The target was a putative transmembrane protein from Alphaproteobacteria, possibly a single domain of it.

Target sequence: MLSALNTARRSDGQGPLVISESLCRAALSHARDLAGQGLVGHRGTDGSTPAMRAPRTGFDGRVLGEVVARAPDHEVSVLRDWLDQPESRAVLLDPQARQMGVARHVTPDGMGWWVLLVGTGGDQG

Starting nanobody, numbered sequentially rather than by an antibody scheme: QVQLVESGGGLVQAGGTLKLSCAASGSISGFDGMAWYRQAPGKQRELVASIYSNGGTYYADSVKGRFTISKDNAENTLYLRMNSLKPEDTAVYYCKADRMSGHPVSDYWGQGTQVTVSS

Co-folded model of the target and the binder:
Amino acid sequence: MLSALNTARRSDGQGPLVISESLCRAALSHARDLAGQGLVGHRGTDGSTPAMRAPRTGFDGRVLGEVVARAPDHEVSVLRDWLDQPESRAVLLDPQARQMGVARHVTPDGMGWWVLLVGTGGDQG
Amino acid sequence: QVQLVESGGGLVQAGGTLKLSCAASGSISGFDGMAWYRQAPGKQRELVASIYSNGGTYYADSVKGRFTISKDNAENTLYLRMNSLKPEDTAVYYCKADRMSGHPVSDYWGQGTQVTVSS
Repeated sequence: MLSALNTARRSDGQGPLVISESLCRAALSHARDLAGQGLVGHRGTDGSTPAMRAPRTGFDGRVLGEVVARAPDHEVSVLRDWLDQPESRAVLLDPQARQMGVARHVTPDGMGWWVLLVGTGGDQG
Repeated sequence: QVQLVESGGGLVQAGGTLKLSCAASGSISGFDGMAWYRQAPGKQRELVASIYSNGGTYYADSVKGRFTISKDNAENTLYLRMNSLKPEDTAVYYCKADRMSGHPVSDYWGQGTQVTVSS
């Protein structure tokens, strides 16, 4: 995921991202929450927002955006689909972004629940 | 553009109580989340408590049972009631609000208010 996204970012004239472990943990927690809800969205079951969830895992920067998806585990083209959608593309290609976290949670029916966060000013990768 | 201004900080003895306020220059009913953060000297800024548009709340483990977050939509004000204060609660306390709609995520910060808890 990181290498492919950084290739797309370079092609768009943007700087590379590094992995934030705290953003990955926040992404995983929200992916599990989405699976429990049975739908995709940015709001947690507790009402939380992406920017308010990230600090729970120690991310000390600014959250710039979040992208979410539900896709079968064996059909991983999630990044391409995100880059093809104007709103998701804007998040992934944000010029200010410096860190990312990504997670996938797979439910017993084989469905993947994907969350990717981008931020700036936070953890060193 | 909404401005957030904190007040109610000060010097208090350990075991004491303070109530912080965060006044918004506009309506707070449109924010998806509001929160208090704090930063002690030489430390990373940390989330203290948050409240969401659905009424849900979150508290850091270090403040559970001692601090209460609330908001008043009519007064456009976020509150933090801090009971049983300890010297380790000494920090600058910041108000934050966000909206999830749009990109980048819209967030708004206050300038901070100092809380000092003497032993």

All structures and binding effects here were predicted by a model, and none is an experimental finding.

## Candidate 1: G56H and D98M

Together, G56H and D98M made the nanobody far less likely to bind, by the model. In the starting design, our first baseline, G56 in CDR2 only grazed target D46, while D98 in CDR3 hydrogen-bonded to target T49 and rested against T49 and M52. Methionine could not be expected to replace that bond, but the candidate had no reliable pose from which to judge either mutation.

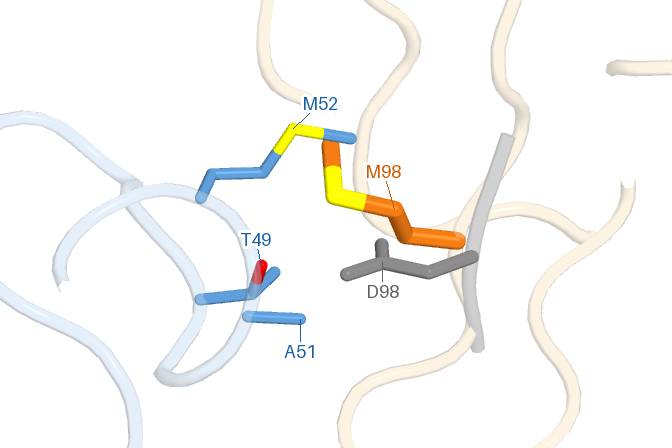
D98M overlaid on the baseline pose near target T49, A51 and M52, with the old side chain gray, the new one orange and target residues blue. Throughout, dashed lines are the polar contacts of just the one model drawn; the text follows the consensus of the predictions, so the two can differ.

## Candidate 2: G33S and M100A

Predicted affinity fell steeply with G33S and M100A. M100 in CDR3 had lain against target H42, R43, T49 and P50, and G33 in CDR1 had skimmed target T49 and M52. Alanine may have left a gap, or serine may have crowded the surface; the model placed the nanobody too uncertainly to tell.

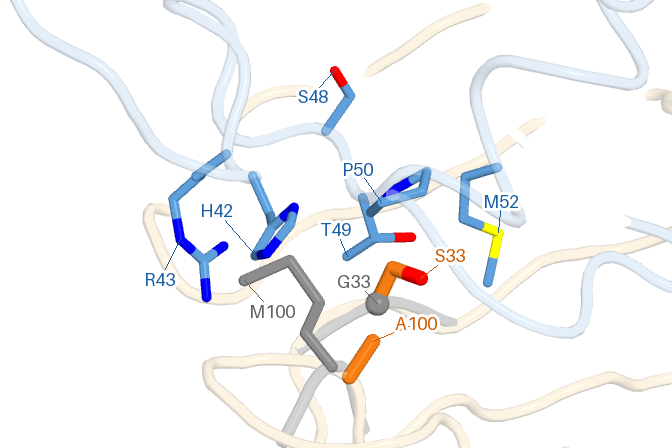
M100A and G33S overlaid on the baseline pose near target H42, R43, T49, P50 and M52.

## Candidate 3: D98N and P104W

D98N with P104W was predicted to be severely damaging, and no dependable pose emerged. Asparagine kept the shape of D98 but removed its charge, perhaps weakening the bond to target T49. Alternatively, tryptophan may have been too bulky where P104 in CDR3 had only brushed target R62, L64 and D94.

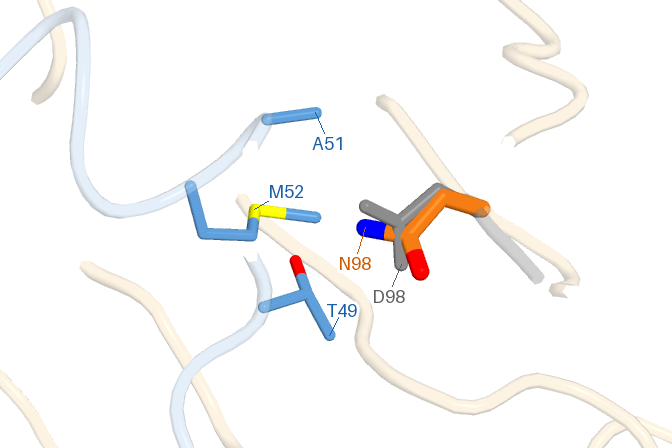
D98N overlaid on the baseline pose beside target T49, A51 and M52.

## Candidate 4: A35H and D98M

The candidate carrying A35H and D98M was expected to be a much weaker binder, again without a trustworthy pose. A35 in CDR1 had sat against target M52, where histidine might not fit. Every replacement of D98 had now fared badly, suggesting that its bond to target T49 mattered, although none had been tested alone.

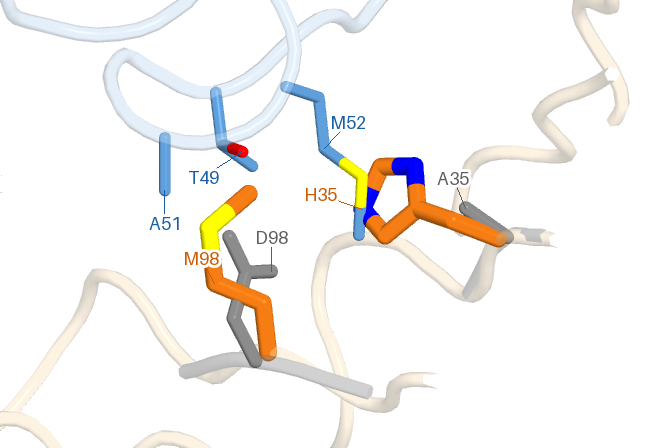
D98M and A35H overlaid on the baseline pose near target T49, A51 and M52.

## Candidate 5: G56N and P104R

G56N and P104R were predicted to improve binding, and this became the baseline. Both turned glancing contacts into polar bonds. N56 hydrogen-bonded to the backbone of target D46, while R104 formed a salt bridge with target D94 and a hydrogen bond to the backbone of target A90. Arginine's long, positive side chain plausibly suited that acidic spot, though the pair shared the credit.

Nearby, the nanobody's H103 left target A90, gaining a hydrogen bond to target H42 and a backbone pairing with target E66. The nanobody's M100 and Q44 lost their packing against target R43 and D60, respectively.

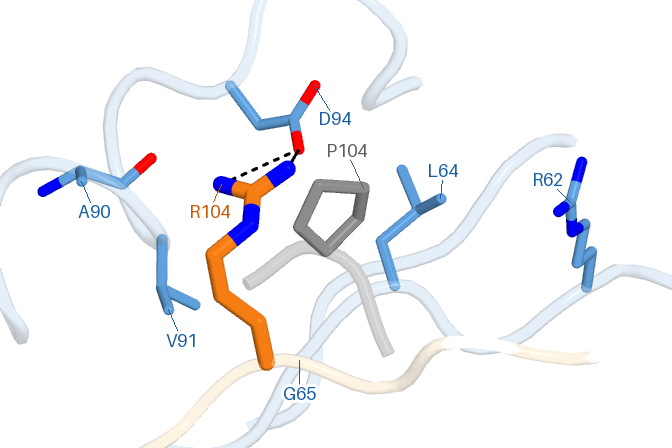
P104R among target R62, L64, G65, A90, V91 and D94.

## Candidate 6: F31L and M100F

With F31L and M100F, predicted affinity dropped sharply and the pose became uncertain. F31 in CDR1 had made no lasting target contact, while M100 had nestled against target H42 and P50. Since both alanine and phenylalanine had appeared in poor candidates, this site may have needed methionine's size and flexibility, but the accompanying mutations left that unproven.

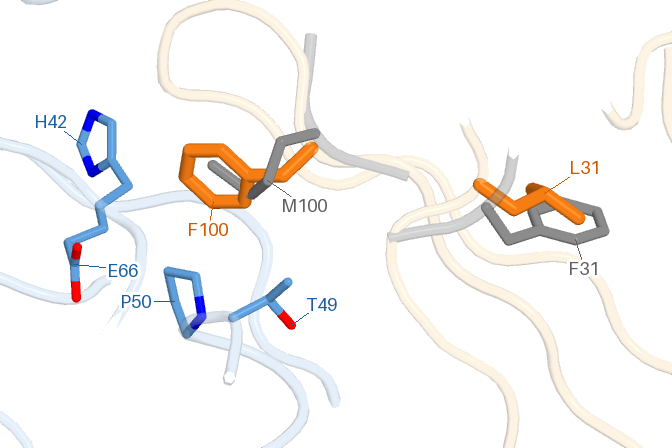
M100F and F31L with target H42, T49, P50 and E66.

## Candidate 7: G55D and S101E

The combination of G55D in CDR2 and S101E in CDR3 was predicted to be advantageous and was carried forward. Neither position touched the target consistently, before or after, and the nanobody's H103 lost a hydrogen bond to target S88. The contacts did not explain the gain.

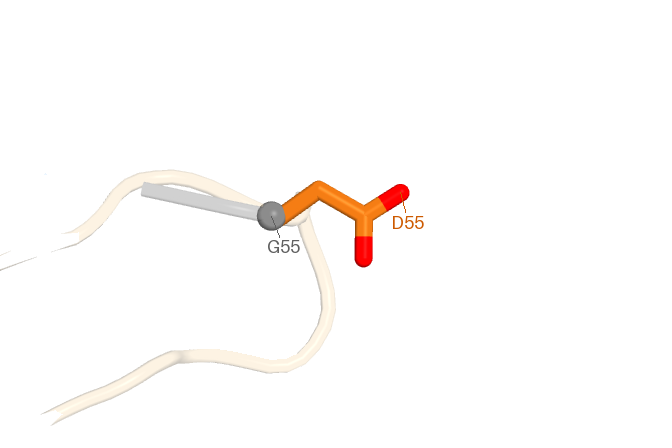
G55D, with no target residue near enough to be drawn.

## Candidate 8: D32S and N54G

D32S and N54G were predicted to impair binding greatly, so the baseline stood. D32 in CDR1 had formed a salt bridge with target R43, which the neutral serine merely brushed. Glycine removed the hydrogen bond from N54 in CDR2 to the backbone of target D46. The nanobody's Y52 gained a bond to D46, and its D98 shifted its packing from target T49 and M52 to A51, but these apparently could not offset two lost polar anchors.

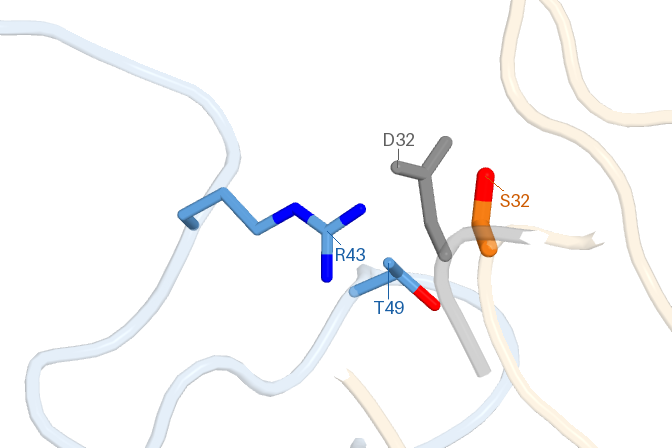
D32S beside target R43 and T49.

## Candidate 9: K96N

K96N alone made the nanobody more likely to bind, by the model, and joined the baseline. Lysine at this CDR3 position had lightly touched target A51 and M52, whereas asparagine grazed only M52. No new bond accounted for the gain, but removing a long, charged side chain from beside two nonpolar residues may have helped.

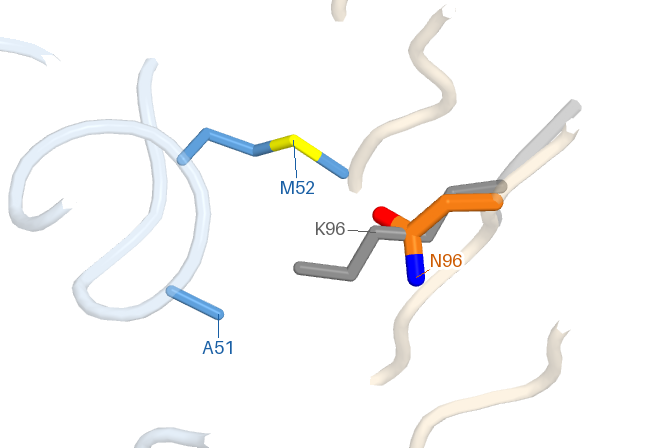
K96N next to target A51 and M52.

## Candidate 10: N54F

N54F gave what was expected to be a far weaker binder. Phenylalanine could not reproduce the hydrogen bond to the backbone of target D46 and found no stable contact of its own. The nanobody's S53 gained contact with target G47, and its D98 traded target M52 for A51. Since glycine had also lost this bond in a poor candidate, the polar amide of N54 was probably what counted.

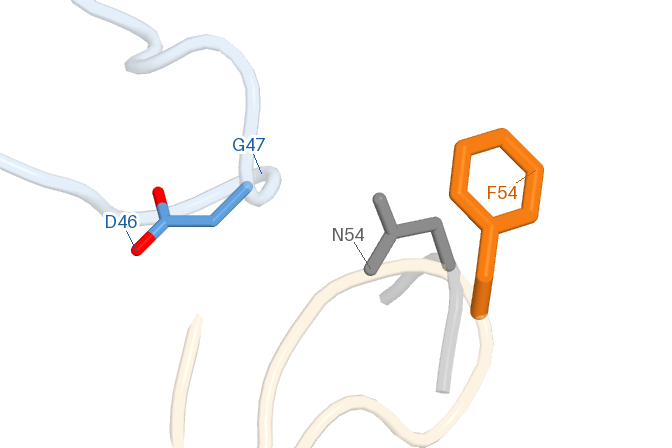
N54F near target D46 and G47.

## Candidate 11: D107S

Predicted affinity fell with D107S, though less than with N54F. D107 in CDR3 had made a salt bridge with target R62, and the shorter, uncharged serine scarcely reached it. With no other mutation present, the lost charge pair was the likely cause.

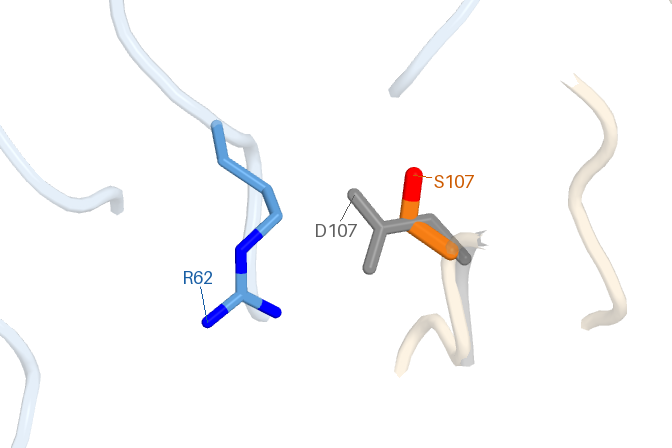
D107S opposite target R62.

## Candidate 12: S50D and Y58S

S50D and Y58S, both in CDR2, were predicted to be highly damaging. D50 pressed against target M52, which serine had only skimmed, setting a charge beside a nonpolar side chain. S58 lost the contact that the tyrosine had made with target R56. The nanobody's A35 also parted from target M52, and its framework residues Y37 and L47 from target P55, suggesting that the whole hydrophobic patch had loosened.

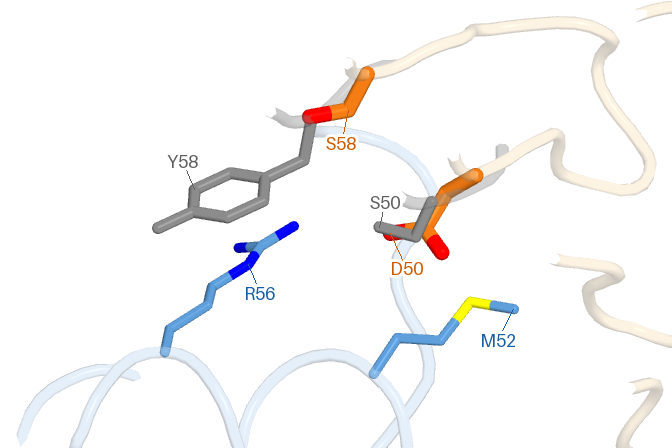
S50D and Y58S with target M52 and R56.

## Candidate 13: S53R and N56G

S53R with N56G was predicted to be tolerated, with about the same affinity, and the baseline was kept. In CDR2, R53 replaced a hydrogen bond to target R43 with a close approach of like charges, while G56 gave up the bond to the backbone of target D46. Both looked unfavorable, so the contacts did not explain the outcome, which suggested that these two bonds were dispensable.

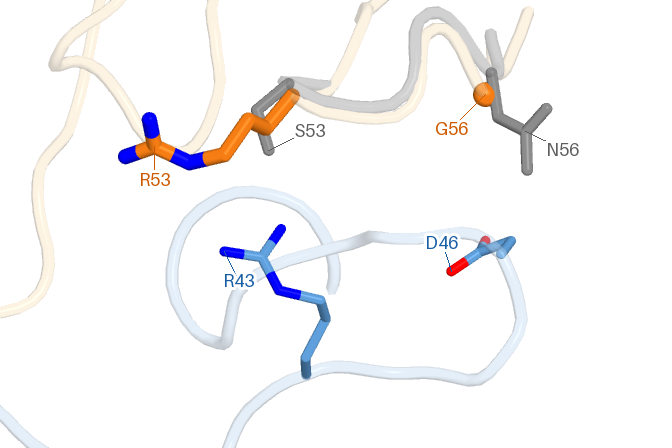
S53R and N56G near target R43 and D46.

## Candidate 14: N56Y and V105T

By the model, N56Y and V105T left the nanobody much less likely to bind. Y56 still touched target D46 but lost the hydrogen bond. T105 in CDR3 kept its backbone bond to target L64 but lost valine's packing against the target strand at V63 and L64. The nanobody's D98 also shifted its packing from target T49 to A51. Because glycine at position 56 had been tolerated alongside S53R, tyrosine's bulk or threonine's polarity seemed likelier causes than the missing bond.

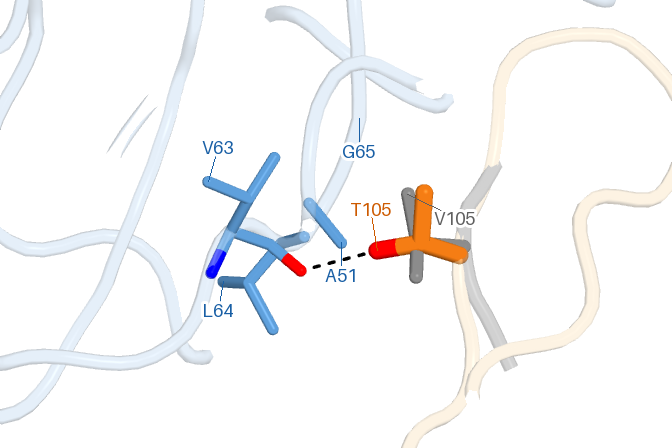
V105T with target A51, V63, L64 and G65.

## Candidate 15: Y58E and D107L

Y58E and D107L brought a large fall in predicted affinity. E58 formed a salt bridge with target R56, while L107 lay against target R62 without the former charge pair. The nanobody's D32 and D98 picked up contacts with target R43 and A51, respectively, but its A35, Y37 and Q44 lost theirs with target M52, P55 and D60. Both replacements of Y58 had thus coincided with a loosened hydrophobic patch, hinting that the ring supported it.

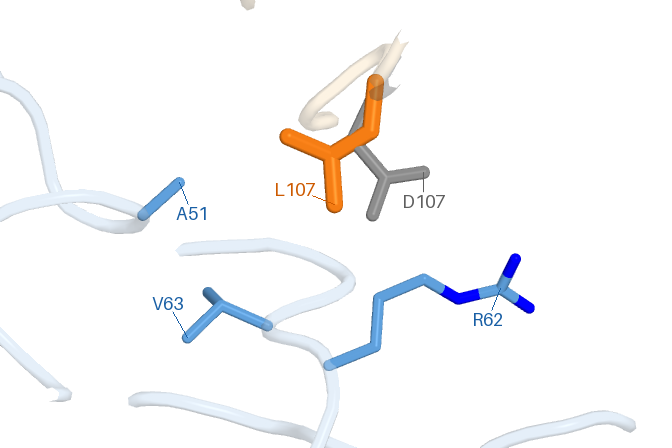
D107L near target A51, R62 and V63.

## What the predictions favored

The best design was candidate 9, carrying G55D, G56N, K96N, S101E and P104R. It had a confidently modelled interface and was expected to be a much stronger binder than the starting nanobody.

Final sequence: QVQLVESGGGLVQAGGTLKLSCAASGSISGFDGMAWYRQAPGKQRELVASIYSNDNTYYADSVKGRFTISKDNAENTLYLRMNSLKPEDTAVYYCNADRMEGHRVSDYWGQGTQVTVSS

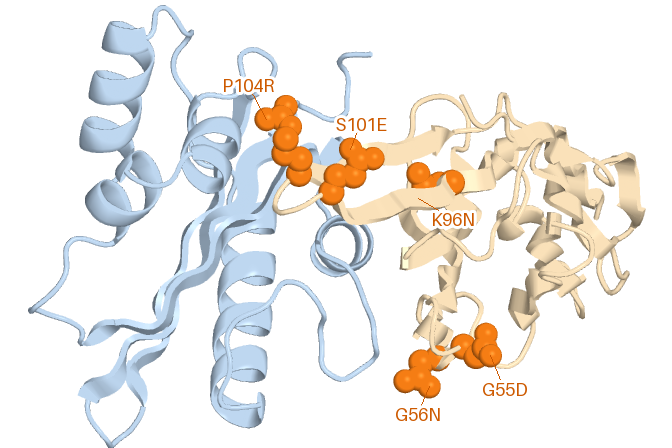
The final complex, with the target pale blue, the nanobody pale orange and the side chains that differ from the start as orange spheres.

The predictions favored complementary charges, with the nanobody's D32 facing target R43, D107 facing target R62, and R104 facing target D94. They also favored short polar side chains: N54 for the backbone of target D46, and D98 for target T49. Single mutations supported N54, D107 and asparagine over lysine at position 96; the other preferences were inferred from pairs or contacts.

Among the packing contacts, the model preferred a small A35 against target M52, the aromatic Y58 against target R56, a flexible M100 against target H42 and P50, and a nonpolar V105 along target V63 and L64. The nanobody's Y37 and L47 against target P55, Y52 across target D46 to S48 and M52, and H103 at target H42 and E66 completed the interface but were never mutated.

Overall, the predictions argued against removing the polar bonds at nanobody positions 32, 54, 98 and 107, crowding target M52 with charge or bulk, or giving up hydrophobic packing for a new salt bridge.